# Designing a minibinder for a DUF3060 protein

The target is a DUF3060 domain-containing protein from Devosiaceae.

Target sequence: MRYLLPLAVLLALPMAAHAQTADAPAEDEVVIEGIGLSQNIPCEGRDIGIYGSGNKIDLTGTCGNVVVHGDSHQVSIEKAKALTLSGADHTVSSANIADLSVQTTGHVVTATLDGNGAPAKVQVNGAEQTLNLTLASETSIDIAGTDQVVNWSLADGVAEPKIEIGGIDNAVNRIP

Starting binder: NDEEKETRRQIIITLYAIRNALQEIAAVLEEGPGAKSSREMFYKLITLGDLVPKLIENLEKAA

A model of the two together, with the target as the first chain:
């Protein structure tokens, strides 16, 4: 038996608060959606969403959570808290990231993992992704699916990662 | 032969991508309704719409 929580009607009185767009959420998220766009975006601590097809996006400064959906985006990131790739055939680089999730298919990722005082995490699922990773802090790597290629190297003084490999035909290589 | 091996490989790759796309869709449904989850669902369904024809093409080549 599934338990349904009662719906709170706290939002039933939006008319009582005409303060600015206060009933609209305070937006610090940037949505980039289109086909073949080319943009340079300073993150300024905001979350970033990239949607559509074939966009070329350069993210500067420090981002929060970055998500990339659709197909064939080229994304360059200076620094982000988390990066999630979904859809197909994205090419993404990040100079600094704590949490990396690579899903669905065909992505090529180059990233430096840094947990900034906590362990970093990498999760790969789906099929036919290529990851080239530099581990700048303690990192756990979980690889599933098929035909994944993960190449990794350690920065000086960093402990070896915890690596879990499932699925079939996946390759995980230490460089040098 | 090498052509048959590559077709079989592409079938397997496409099936794993489809399975993962379905897992991703299930996760979005758990997030609940909202503008962001609707946008994510839309693009995940588009990805499935591209993967299923690729699977069909490879299965037809293997027939």
């Amino acid at each position: 038996m599934r338990y349904l929580l009662p719906l709170a009607v706290l939002l039933a009185l939006p008319m009582a608060a005409h303060a600015q767009t206060a009933d609209a959420p305070a937006e610090d998220e940037v949505v980039i959606e289109g086909i073949g766009l080319s943009q340079n975006i300073p993150c300024e601590g905001r979350d970033i969403g990239i949607y559509g097809s074939g966009n070329k996006i350069d993210l500067t400064g420090t981002c929060g959570n970055v998500v990339v959906h659709g197909d064939s985006h080229q994304v360059s990131i200076e620094k982000a808290k988390a990066l999630t790739l979904s859809g197909a055939d994205h090419t993404v680089s990040s100079a600094n990231i704590a949490d990396l999730s690579v899903q669905t298919t065909g992505h090529v990722v180059t990233a430096t993992l840094d947990g900034n005082g906590a362990p970093a995490k990498v999760q790969v699922n789906g099929a036919e992704q290529t990851l080239n990773l530099t581990l700048a802090s303690e990192t756990s790597i979980d690889i599933a699916g098929t035909d994944q290629v993960v190449n990794w190297s350690l920065a000086d003084g960093v402990a070896e990662p915890k690596i879990e490999i499932g699925g079939i035909d996946n390759a995980v290589n230490r460089i040098p | 032969n090498d052509e048959e091996k590559e077709t079989r490989r592409q079938i397997i790759i496409t099936l794993y991508a489809i399975r993962n796309a379905l897992q991703e869709i299930a996760a979005v449904l758990e997030e609940g309704p909202g503008a962001k989850s609707s946008r994510e669902m839309f693009y995940k369904l588009i990805t499935l719409g591209d993967l299923v024809p690729k699977l069909i093409e490879n299965l037809e080549k293997a027939a």

All structures and effects on binding here are computed predictions, untested by experiment.

## Candidate 1

Problem: Binder Arg9, on helix 1, forms salt bridges with target Glu128 and Asp147. Determine whether Arg9→Tyr retains, exceeds, or falls short of the predicted binding of the starting design, our first template.

Solution: It falls far short, and the template stays. No reliable binding position emerges, probably because neutral tyrosine cannot replace a positive charge beside two carboxylates.

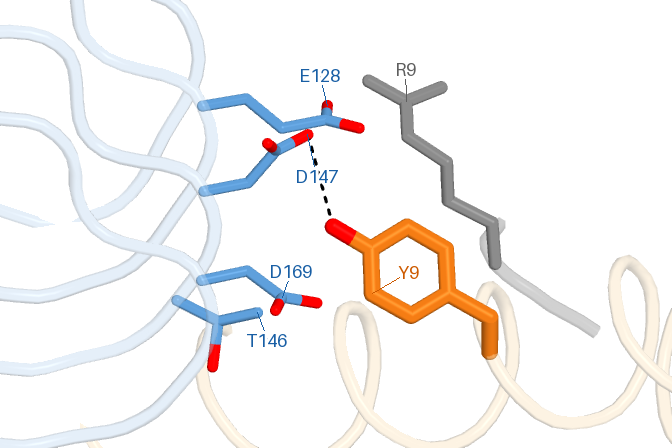
Arg9→Tyr near target Glu128 and Asp147, with the old side chain gray, the new one orange and target residues blue. In every panel, a dashed line is a polar contact in that particular model; the description keeps to bonds found in a majority of the models.

## Candidate 2

Problem: Binder Pro53, in helix 2, makes no lasting target contact. Pro53→Ala: keep or toss?

Solution: Keep; predicted binding improves, and this becomes the template. Alanine makes no lasting contact either, so contacts do not explain the gain. It may steady the helix by supplying the backbone hydrogen bond that proline cannot donate.

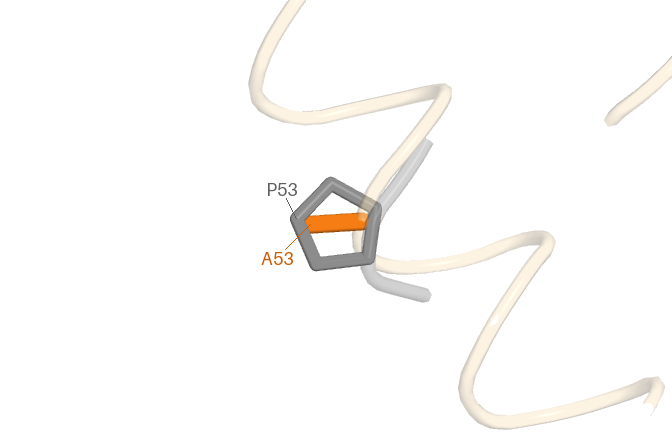
Pro53→Ala, with no target residue near enough to draw.

## Candidate 3

Problem: In this template, binder Arg9 pairs with target Asp147. Binder Tyr43, on helix 2, hydrogen-bonds to target Glu33 and rests against Tyr51, Gly52 and His69. Do Arg9→Asp and Tyr43→Asp hurt predicted binding?

Solution: Yes, severely, and the binder cannot be placed reliably. Both substitutions put negative charge near target carboxylates, and one removes a broad ring. Either could be responsible.

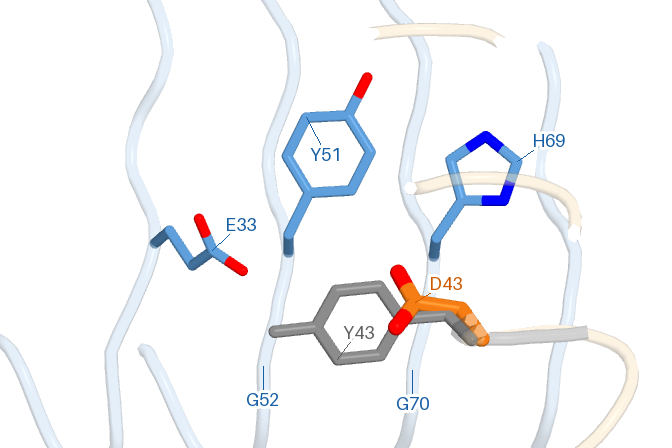
Tyr43→Asp, overlaid on the template's pose, near target Glu33, Tyr51 and His69.

## Candidate 4

Problem: Binder Glu24 hydrogen-bonds to target Ser86 and Thr104 and lies against Gln103; binder Lys44 also bonds to that serine. Determine how Glu24→Ser with Lys44→Gln compares with the template.

Solution: Predicted binding falls far short. The binder shifts: Ser24 only grazes target Gln103, which binder Asn20 now leans on, and Gln44 meets target His69. Losing the hydrogen bonds from both helices is the likely cost.

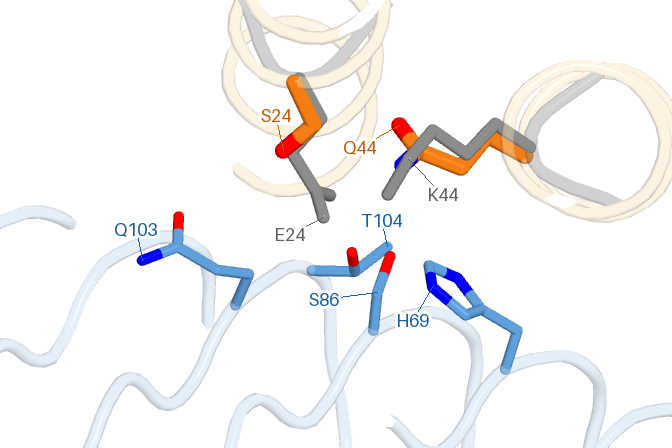
Glu24→Ser and Lys44→Gln near target His69, Ser86, Gln103 and Thr104.

## Candidate 5

Problem: Consider again binder Arg9 and its salt bridge to target Asp147. Arg9→Asn: keep or toss?

Solution: Toss; predicted binding worsens sharply, with no dependable docking. Tyrosine and asparagine can both form hydrogen bonds, so this site seems to need arginine's charge, and perhaps its reach.

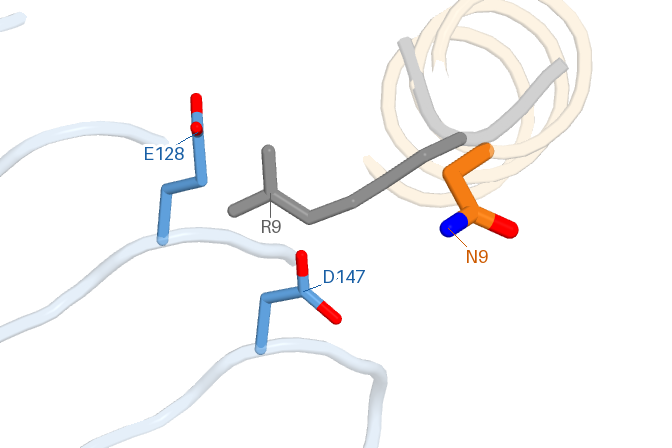
Arg9→Asn, overlaid on the template's pose, near target Glu128 and Asp147.

## Candidate 6

Problem: Binder Arg39, on helix 2, lies across target Val31 and Tyr51 and forms a salt bridge with Glu33. Does Arg39→Trp hurt predicted binding?

Solution: Yes, greatly, leaving the binder's placement uncertain. Tryptophan offers plenty of packing surface, but it lacks the charge and may be too rigid to fit.

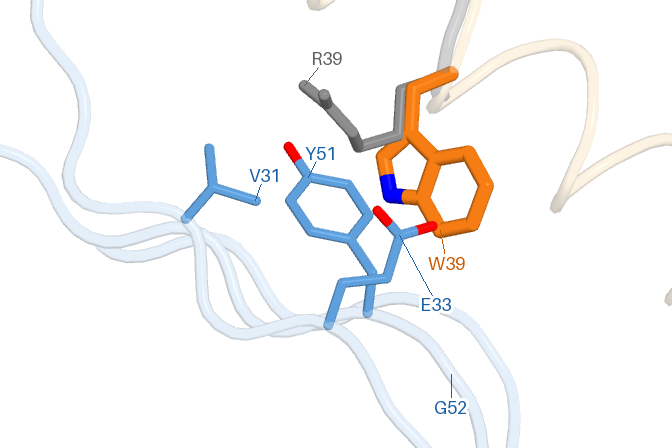
Arg39→Trp, overlaid on the template's pose, near target Val31, Glu33 and Tyr51.

## Candidate 7

Problem: Binder Arg39 contacts target Val31, Glu33 and Tyr51, while binder Lys44 bonds to target Ser86. Determine how Arg39→His with Lys44→Arg compares with the template.

Solution: Modeled binding falls far short, and the binder moves. His39 keeps target Tyr51 but loses Val31, and a hydrogen bond replaces the Glu33 salt bridge. Arg44 merely brushes target His69 and Ser86. Both changes may contribute, although the second preserves charge.

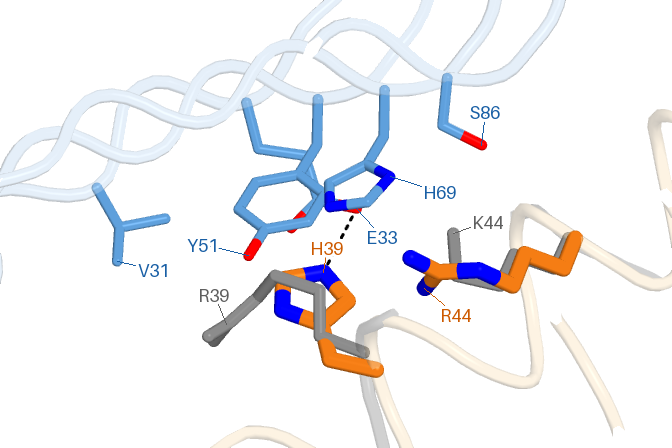
Arg39→His and Lys44→Arg near target Glu33, Tyr51, His69 and Ser86.

## Candidate 8

Problem: Binder Glu24 bonds to target Ser86 and Thr104, and binder Lys36 forms a salt bridge with target Glu29. Glu24→Lys with Lys36→Arg: keep or toss?

Solution: Toss; predicted binding is much worse, with no convincing arrangement. Lys24 is the likelier cause, since it cannot accept hydrogen bonds from the target's hydroxyls, but neither substitution is tested alone.

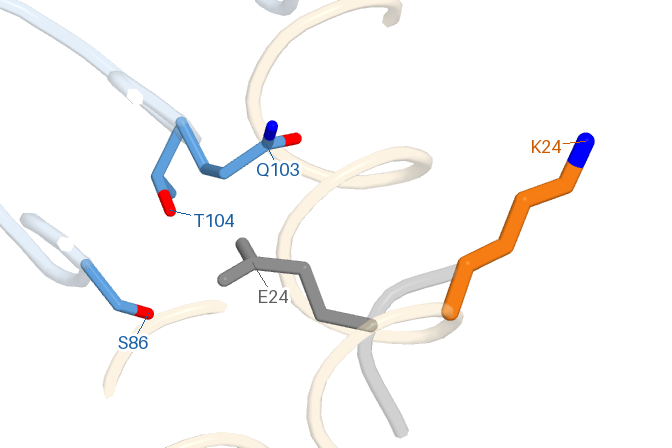
Glu24→Lys, overlaid on the template's pose, near target Ser86, Gln103 and Thr104.

## Candidate 9

Problem: Binder Asn20, on helix 1, hydrogen-bonds to target Gln103 and the Thr104 backbone and touches Asn125 and Gly126. Binder Glu31 has no regular target partner. Do Asn20→Ser and Glu31→Ala hurt predicted binding?

Solution: No, they help, and both enter the template. Ser20 keeps the backbone bond and the contact with target Asn125, while Ala31 stays unengaged. The binder shifts, and its Glu24 also bonds to the target's Thr104 backbone. The smaller serine may allow a better fit, or alanine may favor the helix.

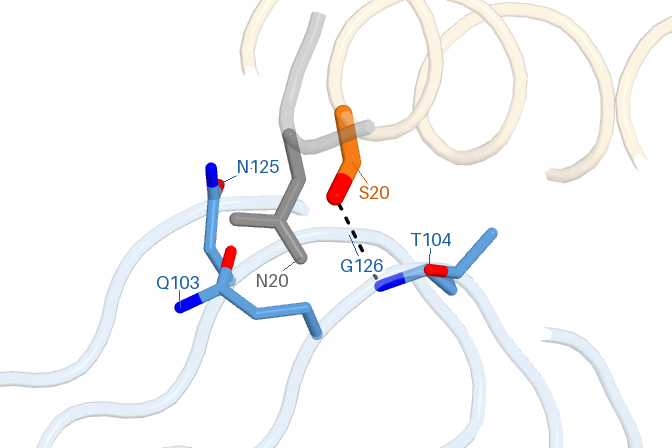
Asn20→Ser near target Gln103, Thr104, Asn125 and Gly126.

## Candidate 10

Problem: Binder Tyr16, on helix 1, covers target Gly145, Thr146 and Ile168. Determine whether Tyr16→Phe retains, exceeds, or falls short of the template's predicted binding.

Solution: It roughly retains it, and the template keeps tyrosine. Phenylalanine covers the same patch, suggesting that the hydroxyl is dispensable. Binder Arg9 regains its salt bridge to target Glu128, without clear benefit.

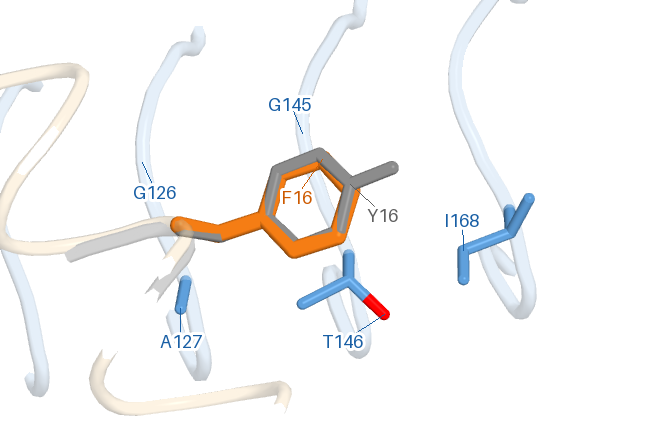
Tyr16→Phe near target Gly145, Thr146 and Ile168.

## Candidate 11

Problem: Binder Ser20 bonds to the backbone of target Thr104, a residue that binder Ala21 scarcely reaches. The binder's loop Gly34 and helix 2 Phe42 make no lasting target contact. Ser20→Tyr, Ala21→Arg, Gly34→Asp and Phe42→Leu: keep or toss?

Solution: Toss; predicted binding drops steeply, and no trustworthy complex emerges. Two bulky side chains at 20 and 21 may crowd the interface, though the other substitutions could contribute.

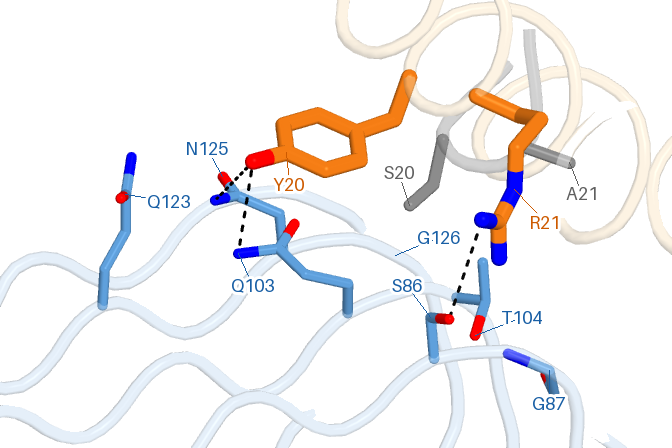
Ser20→Tyr and Ala21→Arg near target Gln103, Thr104 and Asn125.

## Candidate 12

Problem: Binder Tyr16 covers the target's Ile168 patch, binder Ala21 grazes target Thr104, and binder Gly34 and Phe42 are unengaged. Do Tyr16→Phe, Ala21→Ile, Gly34→Ser and Phe42→Lys hurt predicted binding?

Solution: No, they help, and all four enter the template. Ile21 rests against target Thr104, and Lys42 forms a salt bridge with target Glu33. Phe16 keeps its patch, and Ser34 stays free. As the binder shifts, its Arg9 gains target Glu128 and its Glu24 loses the backbone bond. Since Phe16 alone changes little, the added packing and charge pairing are plausible causes, though neither is isolated.

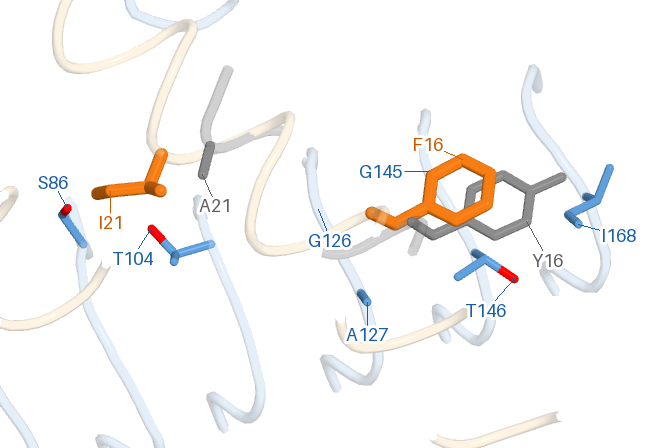
Tyr16→Phe and Ala21→Ile near target Thr104, Gly145, Thr146 and Ile168.

## Candidate 13

Problem: Binder Leu29, late in helix 1, has no persistent target contact. Determine how Leu29→Gln compares with the template.

Solution: It retains about the same predicted binding, and leucine stays. Glutamine finds no steady partner either, which probably explains why polarity matters little here.

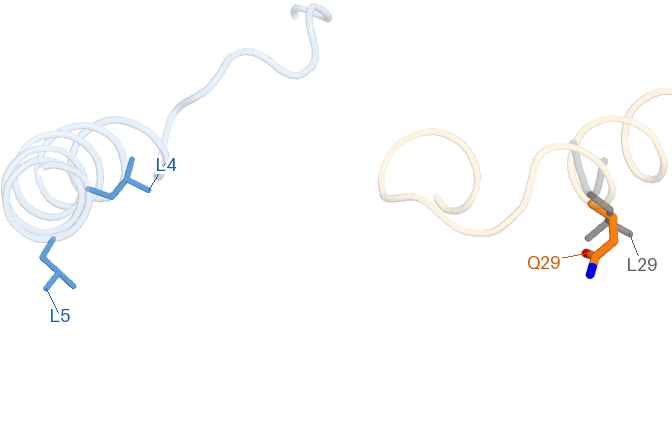
Leu29→Gln with target Leu4 and Leu5.

## Candidate 14

Problem: Take the same unengaged binder leucine. Leu29→Tyr: keep or toss?

Solution: Either; predicted binding hardly moves, so the template stands. The ring gains no lasting contact. Binder Lys36 loses its packing against target Glu29, apparently at little cost.

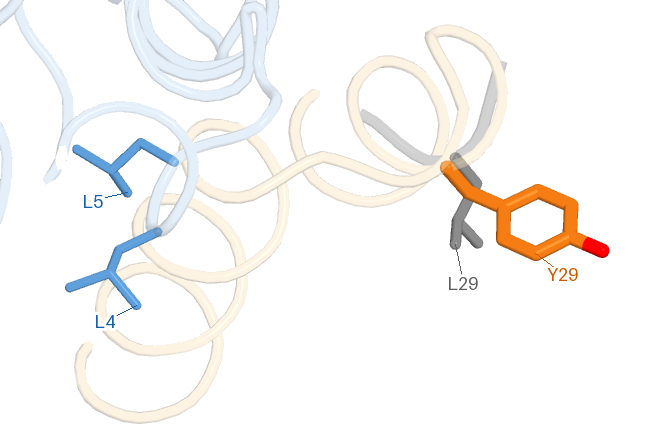
Leu29→Tyr with target Leu4 and Leu5.

## Candidate 15

Problem: Binder Ala31, near the end of helix 1, has no regular target partner. Does Ala31→Asp hurt predicted binding?

Solution: No, it is essentially unchanged, and alanine stays. Aspartate is also unengaged. Its tolerance suggests that removing negative charge here does not explain the gain in candidate 9.

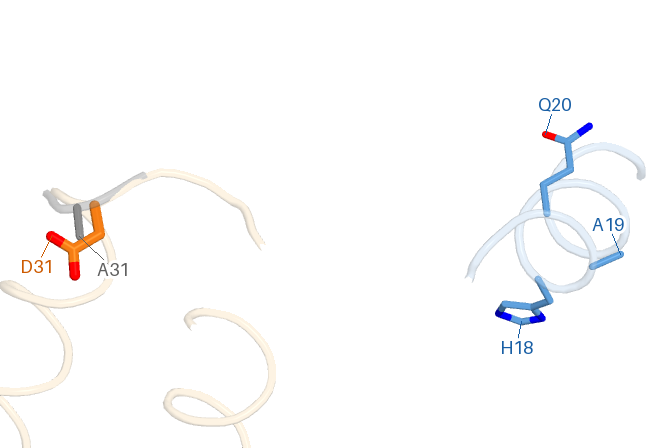
Ala31→Asp with target His18, Ala19 and Gln20.

## Candidate 16

Problem: Binder Ala17 and Ile21 touch target Thr105 and Thr104, respectively; binder Leu29 and Glu30 are unengaged. Determine how Ala17→Ile, Ile21→Asn, Leu29→Phe and Glu30→Pro together compare with the template.

Solution: Predicted binding falls far short. Ile17 reaches target Thr104, Thr105 and Ala127, and binder Tyr43 gains a bond to the target's Gly52 backbone. However, Asn21 only skims target Thr104, and binder Arg9 and Ile13 lose target Glu128 and Ala127, respectively. Phe29 and Pro30 remain unengaged. Bulk at 17 may displace helix 1, and proline may distort it.

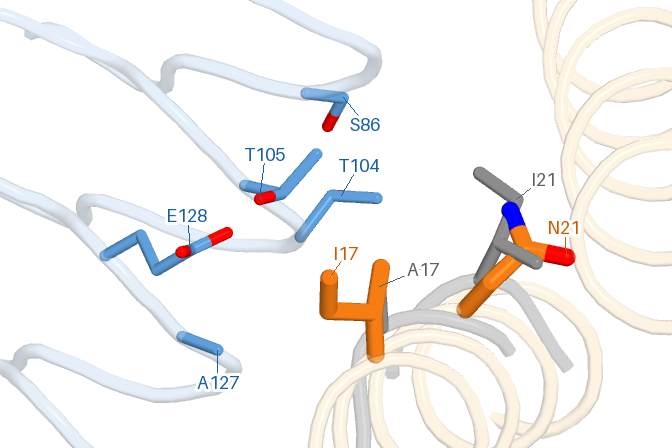
Ala17→Ile and Ile21→Asn near target Thr104, Thr105 and Ala127.

## Candidate 17

Problem: Binder Ile12 brushes target Thr146 and Ile168. Binder Glu24 and Lys44 bond to target Ser86, and binder Tyr43 to target Glu33. Ile12→Trp, Glu24→His, Tyr43→Asn and Lys44→Gln: keep or toss?

Solution: Toss; predicted binding worsens greatly, with no reliable placement. Replacing three hydrogen-bonding residues, including the well-packed tyrosine, probably removes too much. The effect of Trp12 cannot be separated.

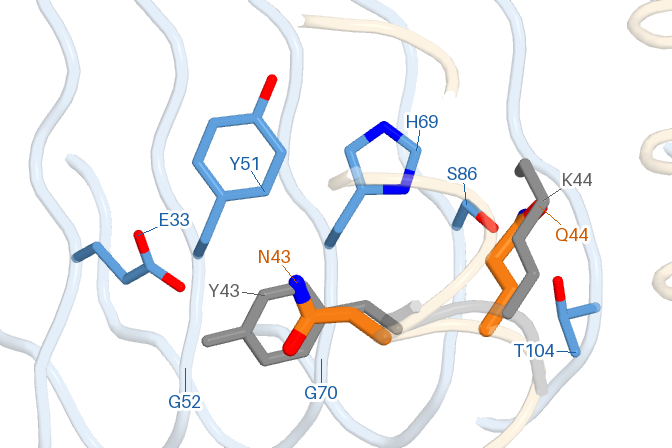
Tyr43→Asn and Lys44→Gln, overlaid on the template's pose, near target Glu33, Tyr51, His69 and Ser86.

## Candidate 18

Problem: Binder Phe16 covers the target's Ile168 patch. Binder Ile21 and Glu24 meet target Thr104, with Glu24 also bonding to target Ser86; binder Leu29 is unengaged. Do Phe16→Tyr, Ile21→Gln, Glu24→Asn and Leu29→Ile hurt predicted binding?

Solution: Yes, they hurt it, and the template stands. Tyr16 keeps the patch and Ile29 stays free. Gln21 hydrogen-bonds to target Ser86 and Thr104, while Asn24 keeps target Gln103 and Thr104 but loses Ser86. Binder Ser20 gains a bond to target Gln103, and binder Glu40 meets target Tyr51. The new contacts may not repay the loss of glutamate's charge or isoleucine's nonpolar surface.

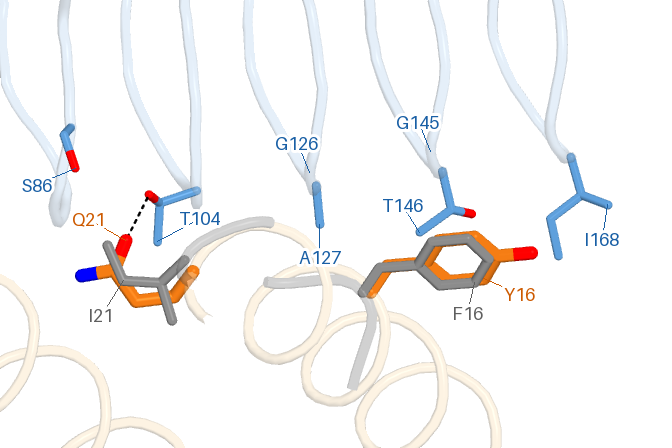
Phe16→Tyr and Ile21→Gln near target Ser86, Thr104, Thr146 and Ile168.

## What this target wants

The best design is candidate 12, predicted to bind far better than the start. It carries Tyr16→Phe, Asn20→Ser, Ala21→Ile, Glu31→Ala, Gly34→Ser, Phe42→Lys and Pro53→Ala.

Final binder: NDEEKETRRQIIITLFAIRSILQEIAAVLEAGPSAKSSREMKYKLITLGDLVAKLIENLEKAA

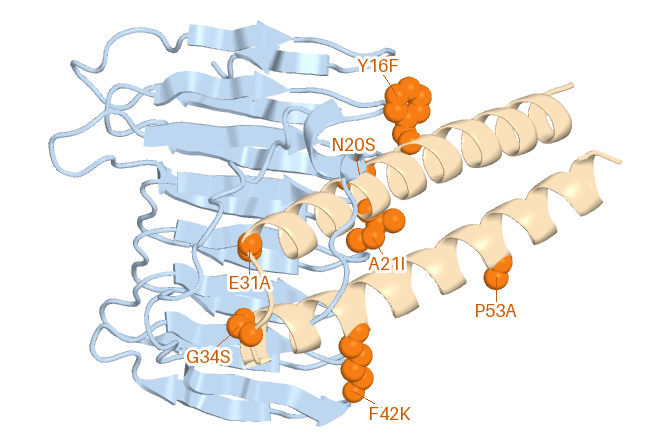
The final complex, with the target pale blue, the binder pale orange and side chains that differ from the start as orange spheres.

On binder helix 1, the predictions favor Arg9 beside target Glu128 and Asp147, either phenylalanine or tyrosine at 16, and Glu24 accepting hydrogen bonds from target Ser86 and Thr104. Combined substitutions also suggest small side chains at 17 and 20 and a nonpolar one at 21.

On helix 2, they favor Arg39 and, on evidence from combinations, Lys42 and Tyr43 around target Glu33, with binder Lys44 reaching target Ser86. Away from the interface, alanine is preferred to proline at 53, while 29 and 31 tolerate variety.

The predictions argue against removing positive charge opposite the target's carboxylates, crowding the surface around its Thr104, or placing proline in a helix.